Designing a minibinder against the thioesterase THEM4

The target is acyl-coenzyme A thioesterase THEM4 from Alicyclobacillaceae. The site is a stretch of beta strands and a connecting loop, rich in lysine and arginine, where an 83-residue minibinder lays one of its own strands alongside one of the target's.

Target sequence: MGFDYCFACGKDNPHGLHMHFERDGDGVVCHFQTQEHHIGWPNVQHGGITCTLLDEASAYVPFFMGLVTVTAELNISFKKPVHVGERLRVWARPTKVSSRLLVVEAAVEGEDGELKASSTAKMMVLSAEKQKQLGMEGLEAKR

Starting binder: GRVEVEVVTERNAYVVIFGKDPRGIQVAVAEFDIRAGVPVRFAYPERYTEVTVTARYGDREDDPDDPYRGEDTRIIDRDRLNR

Co-folded model of the target and the binder:
């Protein structure tokens, strides 16, 4: 999350999703198009890809606030399948903000605003010490 | 002014006092660690007529060995305060 080899947003990961996020009001938004190599069942995006979209969107909320976080909890509701080639709007916004924890809601929508999936995430803010323990120190500084 | 309140818990906890900002987002107006049985007094701006108090139990969020993770939430409404 937040470096060039990230699976979800990293530009240099050849196997990545290459998501690009922009600020949108008090939250974030990404436009993503499902490709054939993202399938689980024939012509259907793997649910795990949808989970990654929601998790990354949820992480970008604190990221744009200058915070390094990890996902402590991600509760997802799957509403409708995503088919290959669908253009998706992926958004997230904070519902609770504190120094150690944010609660973030997120959703994956089709072009017509149809809800595909939604989530609530608990994003835990990492101290510099904890970042070191997890091998995350310095990654943001190289960007 | 400010509204003064006192919090005490039966277990060590991380306490956050949330007030809603103009966007409707709950933001922390006070945060502190609390020891079991030791009261903490704090104040928050009078403009918050209602705040939400959360107490997150356990050693810390980053302690995977704590078997008693949990959370308690309480609403403080200034018109209902008797303390």
């Amino acid at each position: 999350m937040g470096f060039d080899y990230c699976f979800a947003c990293g530009k240099d990961n050849p196997h990545g999703l290459h998501m690009h996020f922009e600020r949108d009001g008090d939250g974030v938004v990404c436009h993503f198009q499902t490709q054939e190599h993202h399938i689980g069942w024939p012509n259907v995006q793997h649910g795990g890809i949808t989970c990654t979209l929601l998790d990354e969107a949820s992480a970008y909320v604190p990221f744009f606030m200058g915070l390094v976080t990890v996902t402590a909890e991600l509760n997802i509701s799957f509403k409708k399948p995503v088919h290959v080639g669908e253009r998706l709007r992926v958004w997230a916004r904070p519902t609770k903000v504190s120094s150690r924890l944010l609660v973030v809601e997120a959703a994956v929508e089709g072009e017509d605003g149809e809800l595909k999936a939604s989530s609530t995430a608990k994003m835990m803010v990492l101290s510099a010490e904890k970042q070191k323990q997890l091998g995350m120190e310095g990654l943001e500084a190289k960007r | 002014g400010r509204v003064e309140v006192e919090v005490v818990t039966e277990r060590n906890a991380y306490v956050v006092i949330f007030g809603k900002d103009p966007r409707g987002i709950q933001v922390a107006v006070a945060e502190f660690d609390i020891r079991a049985g030791v009261p903490v007094r704090f104040a928050y701006p009078e403009r918050y007529t209602e705040v939400t108090v959360t107490a997150r139990y356990g050693d810390r969020e980053d302690d995977p060995d704590d078997p008693y993770r949990g959370e308690d939430t309480r609403i403080i409404d200034r018109d209902r305060l008797n303390r």

All structures here are computed, and each effect on binding reflects how a prediction rates the interface, with nothing measured.

In the starting design, binder Gln26 and Ala28, on strand 3, pair with the backbone of target Thr95 and Val97. Binder Glu31 hydrogen-bonds to target Ser99, while binder Asp33 and Glu71 form salt bridges with target Arg100 and Lys122, respectively. Mutations always refer to the binder, and each candidate is built on and compared with the incumbent, the best design so far.

Candidate 1, p.Arg23Asp + p.Ile25Arg + p.Gln26Glu, is predicted to bind about as well as the start, which stays the incumbent. Binder positions 23 and 25 let go of target Asp26, and 25 also leaves target Pro94. The new Glu26 forms a salt bridge with target Lys96, but the binder shifts and loses the backbone pairing at its positions 26 and 28. Fresh contacts, including binder Phe18 against target Val97 and Leu101, may compensate.

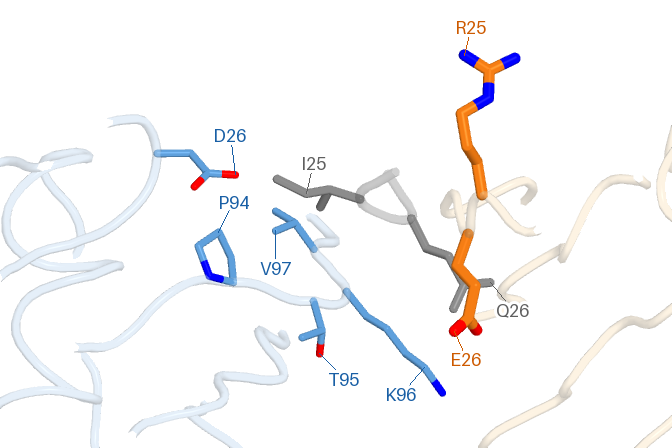
p.Gln26Glu and p.Ile25Arg near target Asp26, Pro94 and Lys96, with old side chains gray, new ones orange and target residues blue. In every panel, a dashed line is a polar contact in that particular model; the description keeps to bonds found in a majority of the models.

Candidate 2, p.Arg56Tyr, gives a large predicted gain. On binder strand 5, Arg56 holds a positive charge close to target Lys122, whereas the neutral tyrosine rests against target Leu101. Trading repulsion for hydrophobic contact is the likely benefit. Elsewhere, binder Tyr14 and Tyr68 gain hydrogen bonds to target Ser98 and Arg100, respectively, and binder Asp65 pairs with target Lys130. This becomes the incumbent.

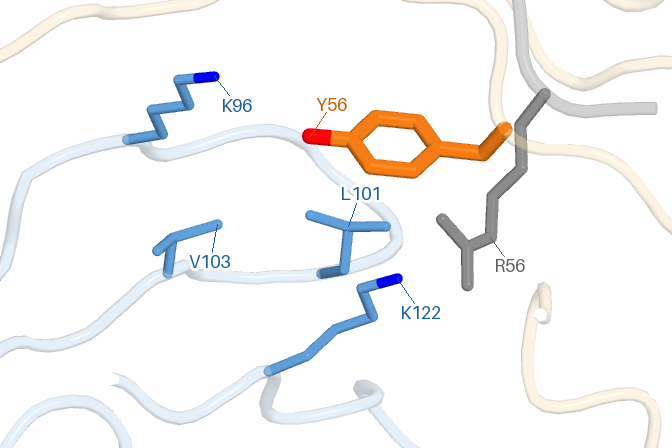
p.Arg56Tyr among target Lys96, Leu101, Val103 and Lys122.

Candidate 3, p.Phe18Tyr, leaves predicted binding essentially unchanged and is not kept. Either ring on binder strand 2 lies against target Lys96, so the hydroxyl seems to add little. Binder Tyr68 picks up target Leu101 but loses a backbone hydrogen bond with target Lys122, and the salt bridge to target Lys130 goes.

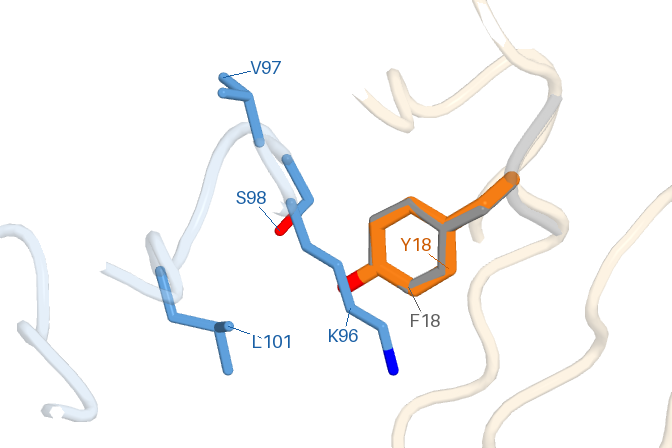
p.Phe18Tyr beside target Lys96, Val97, Ser98 and Leu101.

Candidate 4, p.Phe18Tyr + p.Gln26Glu + p.Val27Ile, is about level by the score, so the incumbent stands. Binder Tyr18 and Glu26 preserve the existing contacts, strand pairing included, and the longer Ile27 settles against target Val97, which valine only grazes. Binder Glu31 also meets target Ser98, but the extra packing brings no evident benefit.

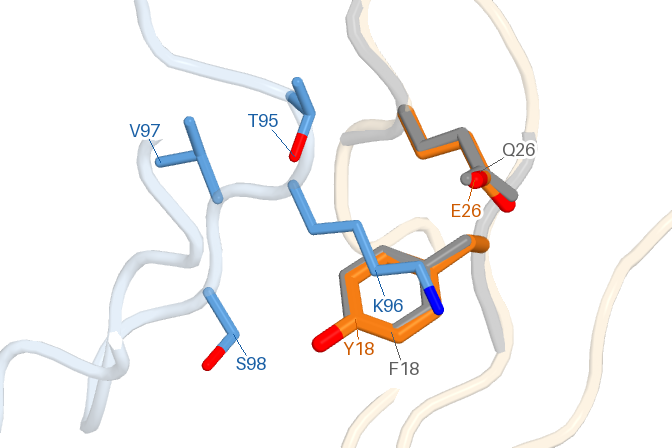
p.Gln26Glu and p.Phe18Tyr along target Thr95 to Ser98.

Candidate 5, p.Val16Tyr + p.Ile25Tyr + p.Asp33Tyr, is a far poorer predicted binder and is dropped. In the incumbent, binder Val16 sits on target Ser98, binder Ile25 on target Asp26 and Pro94, and binder Asp33 pairs with target Arg100. The variant cannot be placed reliably, so its contacts are unknown. Crowding by the rings and removal of the acid are both plausible causes.

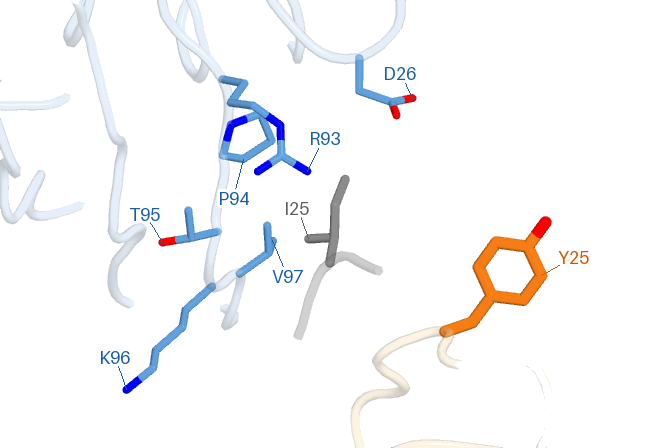
p.Ile25Tyr laid onto the incumbent's pose, near target Asp26, Pro94 and Thr95.

Candidate 6, p.Gln26Glu + p.Ala28Trp + p.Glu31Gln, brings a large predicted loss and is set aside. No dependable binding geometry emerges. Binder Glu26 is tolerated in other candidates, which points toward the other mutations. Tryptophan may not fit where binder Ala28 pairs with target Val97 and touches Ser98, and an amide may alter the hydrogen bonds that binder Glu31 makes to target Ser99.

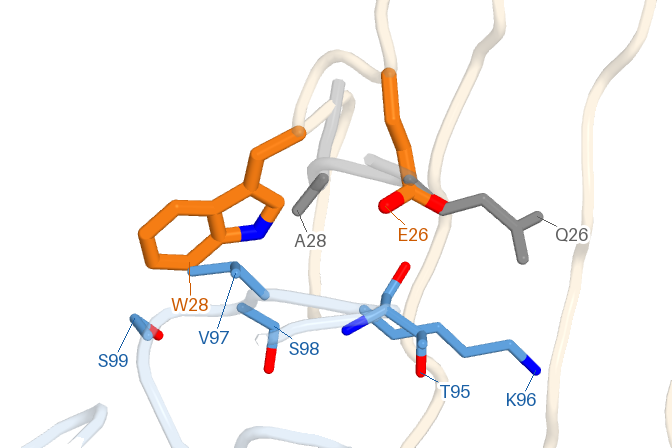
p.Gln26Glu and p.Ala28Trp superimposed on the incumbent's pose, along target Thr95 to Ser99.

Candidate 7, p.Arg23Asn + p.Asp33Trp + p.Tyr56Trp + p.Glu71Asp, is predicted to bind far more weakly and is discarded. The mutations remove the charges that pair with target Asp26 and Arg100, shorten the acid that reaches target Lys122, and enlarge the ring on target Leu101. Any of these could matter, and the modelled complex is too uncertain to separate them.

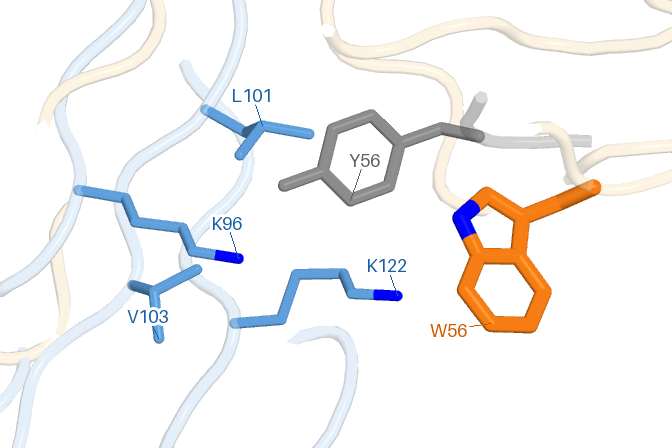
p.Tyr56Trp overlaid on the incumbent's pose, with target Leu101, Val103 and Lys122.

Candidate 8, p.Phe18Tyr + p.Asp59Leu + p.Asp66Gln + p.Pro67Thr, is superior by the score, and all four mutations carry forward. In a binder loop, Asp59 has no lasting partner, while Leu59 lies against target Leu101 and Met124 and makes a backbone hydrogen bond with target Arg100. Covering that hydrophobic patch is an attractive explanation, although the leucine is not tested alone. Binder positions 66 and 67 remain at the fringe, and 18 stays on target Lys96. Binder Tyr68 moves from target Arg100 to Lys122, and binder Asp65 loses its salt bridge.

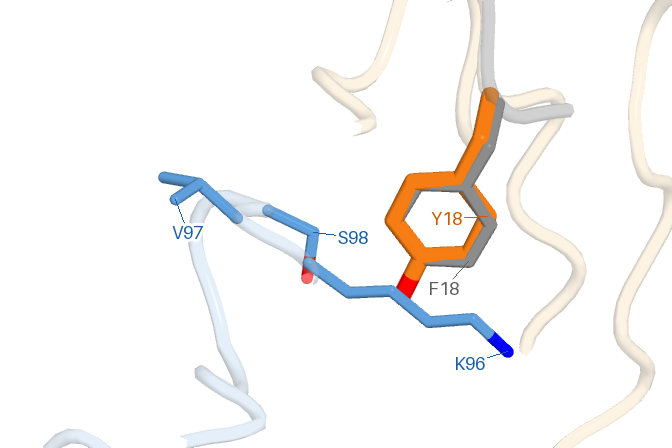
p.Phe18Tyr next to target Lys96, Val97 and Ser98.

Candidate 9, p.Tyr18Phe + p.Gln26Glu + p.Arg74Phe, shows no clear predicted gain or loss and is not adopted. Binder Phe18 touches target Ser98 as well as Lys96, binder Glu26 keeps the strand pairing, and neither residue at binder position 74 engages the target. New hydrogen bonds from binder Tyr14 to the target loop's backbone make no apparent difference.

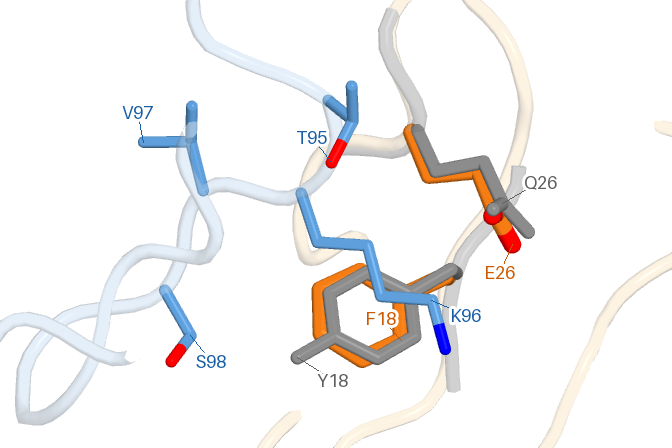
p.Gln26Glu and p.Tyr18Phe facing target Thr95 to Ser98.

Candidate 10, p.Val27Ile, is a comparable predicted binder, and the incumbent holds. The added methyl group again turns a glancing contact with target Val97 into packing, while binder Tyr68 loses its hydrogen bond to target Lys122. Either beta-branched residue seems to suit this strand position.

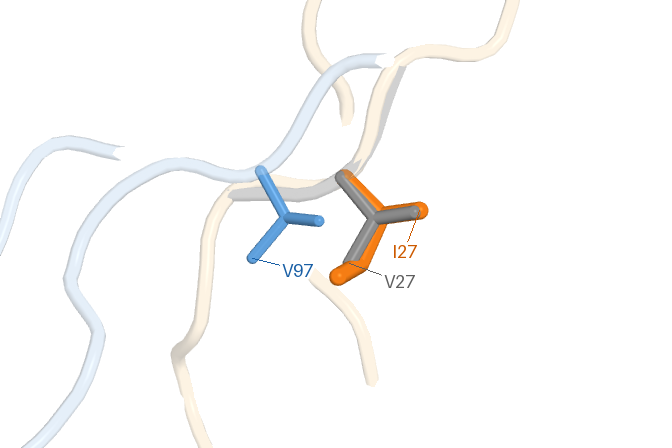
p.Val27Ile beside target Val97.

Candidate 11, p.Tyr18Asp, is predicted to bind more weakly and is rejected. The aspartate still touches target Lys96 and adds a salt bridge to it, and binder Thr54 and Tyr56 hydrogen-bond to the same lysine. Binder Tyr14 trades target Ser98 for the backbone of target Arg100, and binder Tyr68 loses its bond to target Lys122. An aromatic ring covering the lysine's hydrocarbon stem may be worth more than a charge pair, which must give up water to form.

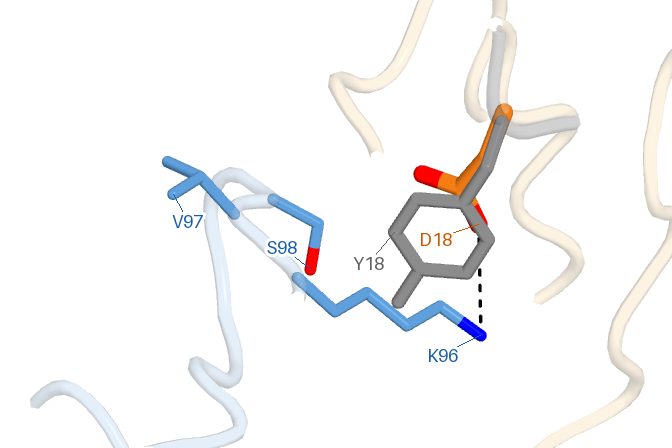
p.Tyr18Asp with target Lys96, Val97 and Ser98.

Candidate 12, p.Ile25Val, roughly ties by the score and is not retained. The smaller side chain keeps target Pro94 and Thr95 but no longer reaches target Asp26, suggesting that this contact is dispensable. The hydrogen bond from binder Tyr68 to target Lys122 also drops out.

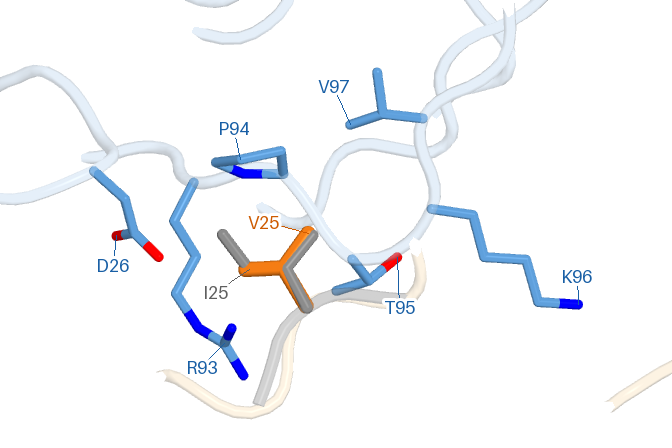
p.Ile25Val near target Asp26, Pro94 and Thr95.

With p.Thr54Val, candidate 13 is predicted to bind much like the incumbent, which remains. Threonine and valine have similar shapes, and both merely brush target Lys96 from binder strand 5, so the hydroxyl appears unimportant here.

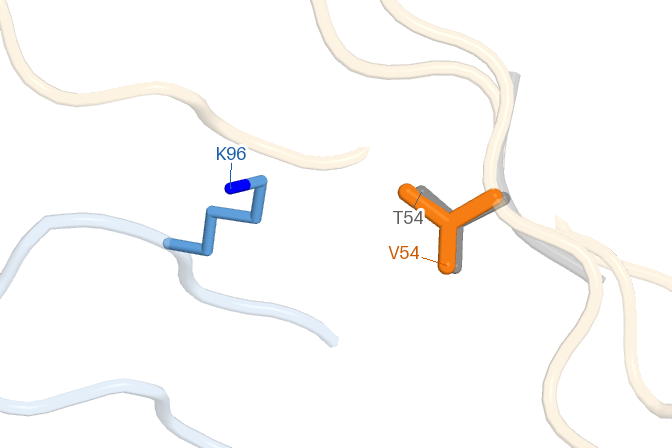
p.Thr54Val beside target Lys96.

Candidate 14, p.Lys20Arg, is neutral by the score and is left aside. The swap conserves the charge on binder strand 2, and neither side chain holds on to the target. Binder Tyr68 again gives up its hydrogen bond to target Lys122 at no visible cost.

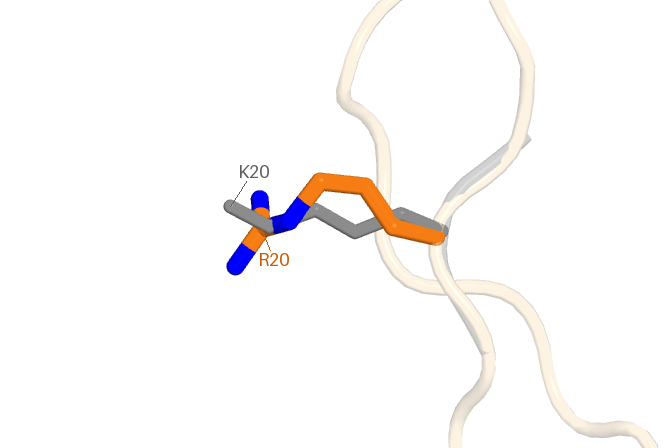
p.Lys20Arg, with no target residue close enough to draw.

Candidate 15, p.Tyr14Thr + p.Gln26Trp + p.Glu31Thr, is inferior by the score and goes no further. Binder Trp26 maintains the backbone pairing and the contact with target Lys96. Binder Thr14 hydrogen-bonds to target Arg100 in place of Ser98, and binder Thr31 touches that arginine but lacks glutamate's hydrogen bonds to target Ser99. Losing the bonds to these serines may explain the result, despite a new salt bridge from binder Glu61 to target Arg100, though no single mutation can be blamed.

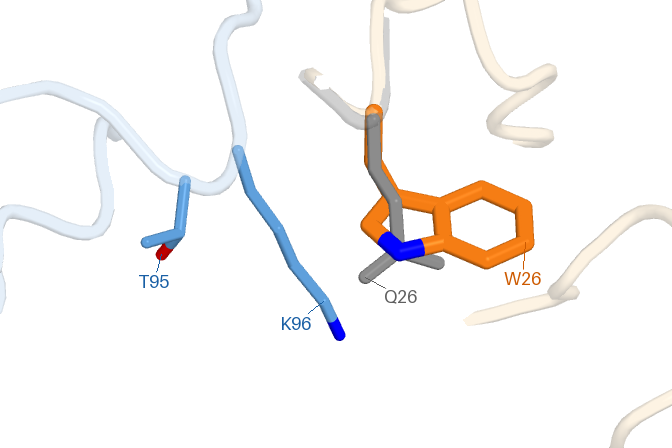
p.Gln26Trp next to target Thr95 and Lys96.

For candidate 16, p.Val16Lys + p.Tyr18Phe + p.Asp65Tyr, the predicted loss is large, and the incumbent stays. The binder's placement is unreliable, leaving only the old contacts to reason from. Phenylalanine is tolerated at binder position 18, and binder Asp65 only skims target Lys130. That casts suspicion on replacing the compact valine on target Ser98 with a lysine near an already positive surface, although the new tyrosine could contribute.

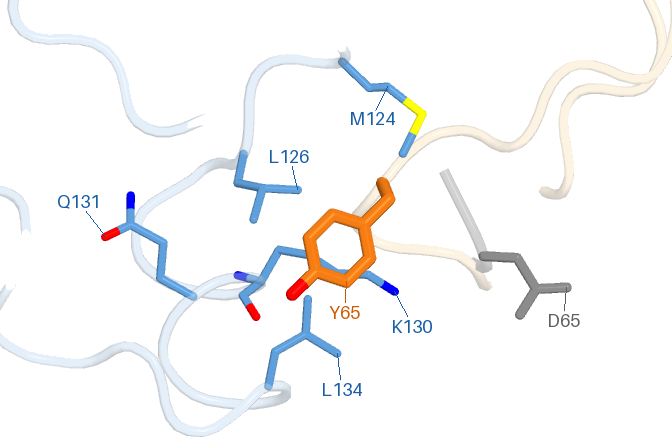
p.Asp65Tyr laid onto the incumbent's pose, near target Met124, Leu126 and Lys130.

Candidate 17, p.Lys20Arg + p.Val27Ile + p.Phe42Ala, is predicted to bind more tightly and becomes the incumbent. Binder Ile27 fits against target Val97, and binder Tyr14 gains a hydrogen bond to the backbone of target Arg100. Binder positions 20 and 42 have no stable target contact before or after. The first two mutations are each neutral alone, so the gain may come from the alanine on strand 4 or from the combination. The contacts do not explain it.

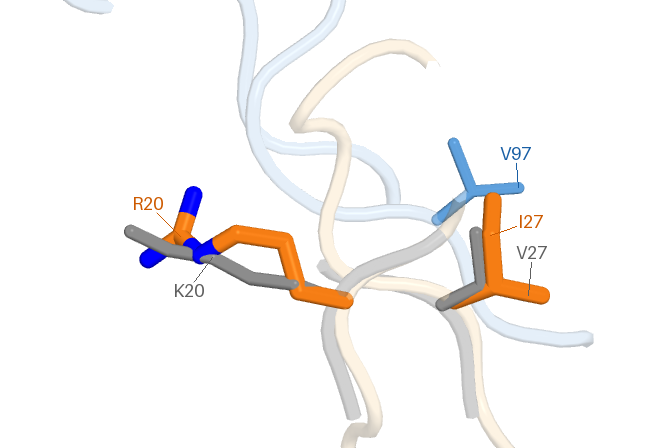
p.Val27Ile and p.Lys20Arg, shown with target Val97.

Candidate 18, p.Arg60Leu + p.Glu61Leu + p.Gln66Phe, makes little difference to predicted binding and is not kept. All three original loop residues hardly reach the target. Binder Leu61 now leans on target Arg100, and binder Phe66 on target Arg100, Leu126 and Lys130, while binder Leu60 stays marginal. These contacts may be too exposed or mobile to help.

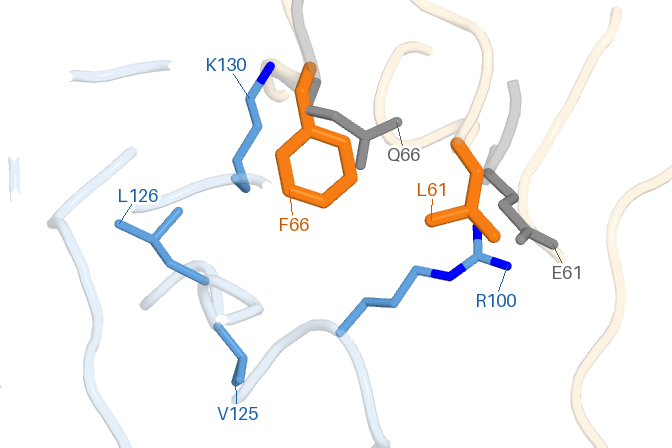
p.Gln66Phe and p.Glu61Leu near target Arg100, Leu126 and Lys130.

Candidate 19, p.Arg74Ala, is on a par with the incumbent by the score and does not replace it. Neither side chain on binder strand 6 has a persistent target partner. Binder Tyr14 loses its bond to the backbone of target Arg100, which suggests that this bond counts for little.

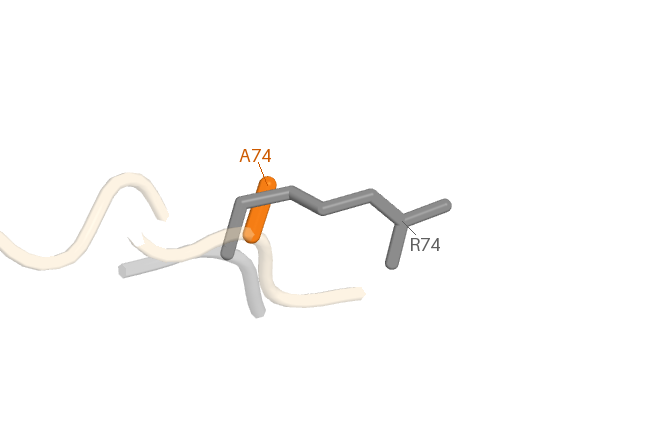
p.Arg74Ala, with no target residue within drawing range.

The best design overall is candidate 17, a far better predicted binder than the start. It carries p.Phe18Tyr + p.Lys20Arg + p.Val27Ile + p.Phe42Ala + p.Arg56Tyr + p.Asp59Leu + p.Asp66Gln + p.Pro67Thr.

Final binder: GRVEVEVVTERNAYVVIYGRDPRGIQIAVAEFDIRAGVPVRAAYPERYTEVTVTAYYGLREDDPDQTYRGEDTRIIDRDRLNR

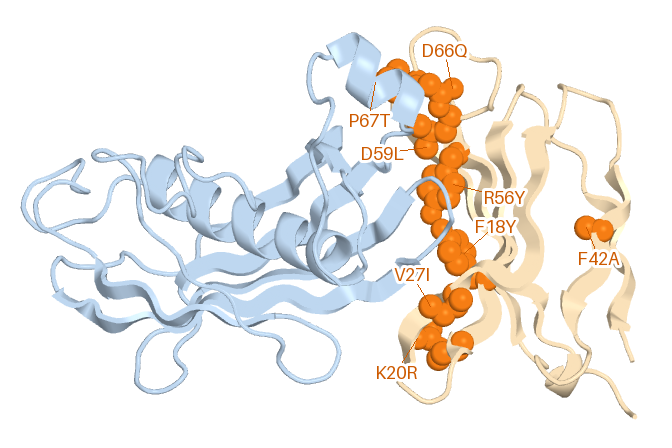
The whole final complex, with the target pale blue, the binder pale orange and side chains that differ from the start as orange spheres.

The predictions favor a binder strand paired with target Thr95 and Val97 through binder positions 26 and 28. Glutamine or glutamate serves at 26, with valine or isoleucine on either side. The favored designs keep alanine at 28 and valine at 16 against target Ser98, and hold the target's Ser98 to Arg100 loop with binder Tyr14, Glu31 and Asp33. Support for those five residues, and for binder Glu71 opposite target Lys122, comes only from combined mutations.

The clearest single preferences are tyrosine over arginine at binder position 56, against target Leu101, and an aromatic ring over aspartate at binder position 18, against target Lys96. Binder Leu59, on target Leu101 and Met124, and binder Ala42 each belong to a favored combination. The predictions argue against a positive charge near target Lys122 and, less directly, against bulky or positive side chains crowding target Ser98 and the removal of the acids facing the target loop. They also give no reason to count on an added salt bridge or more packing at the rim for tighter predicted binding.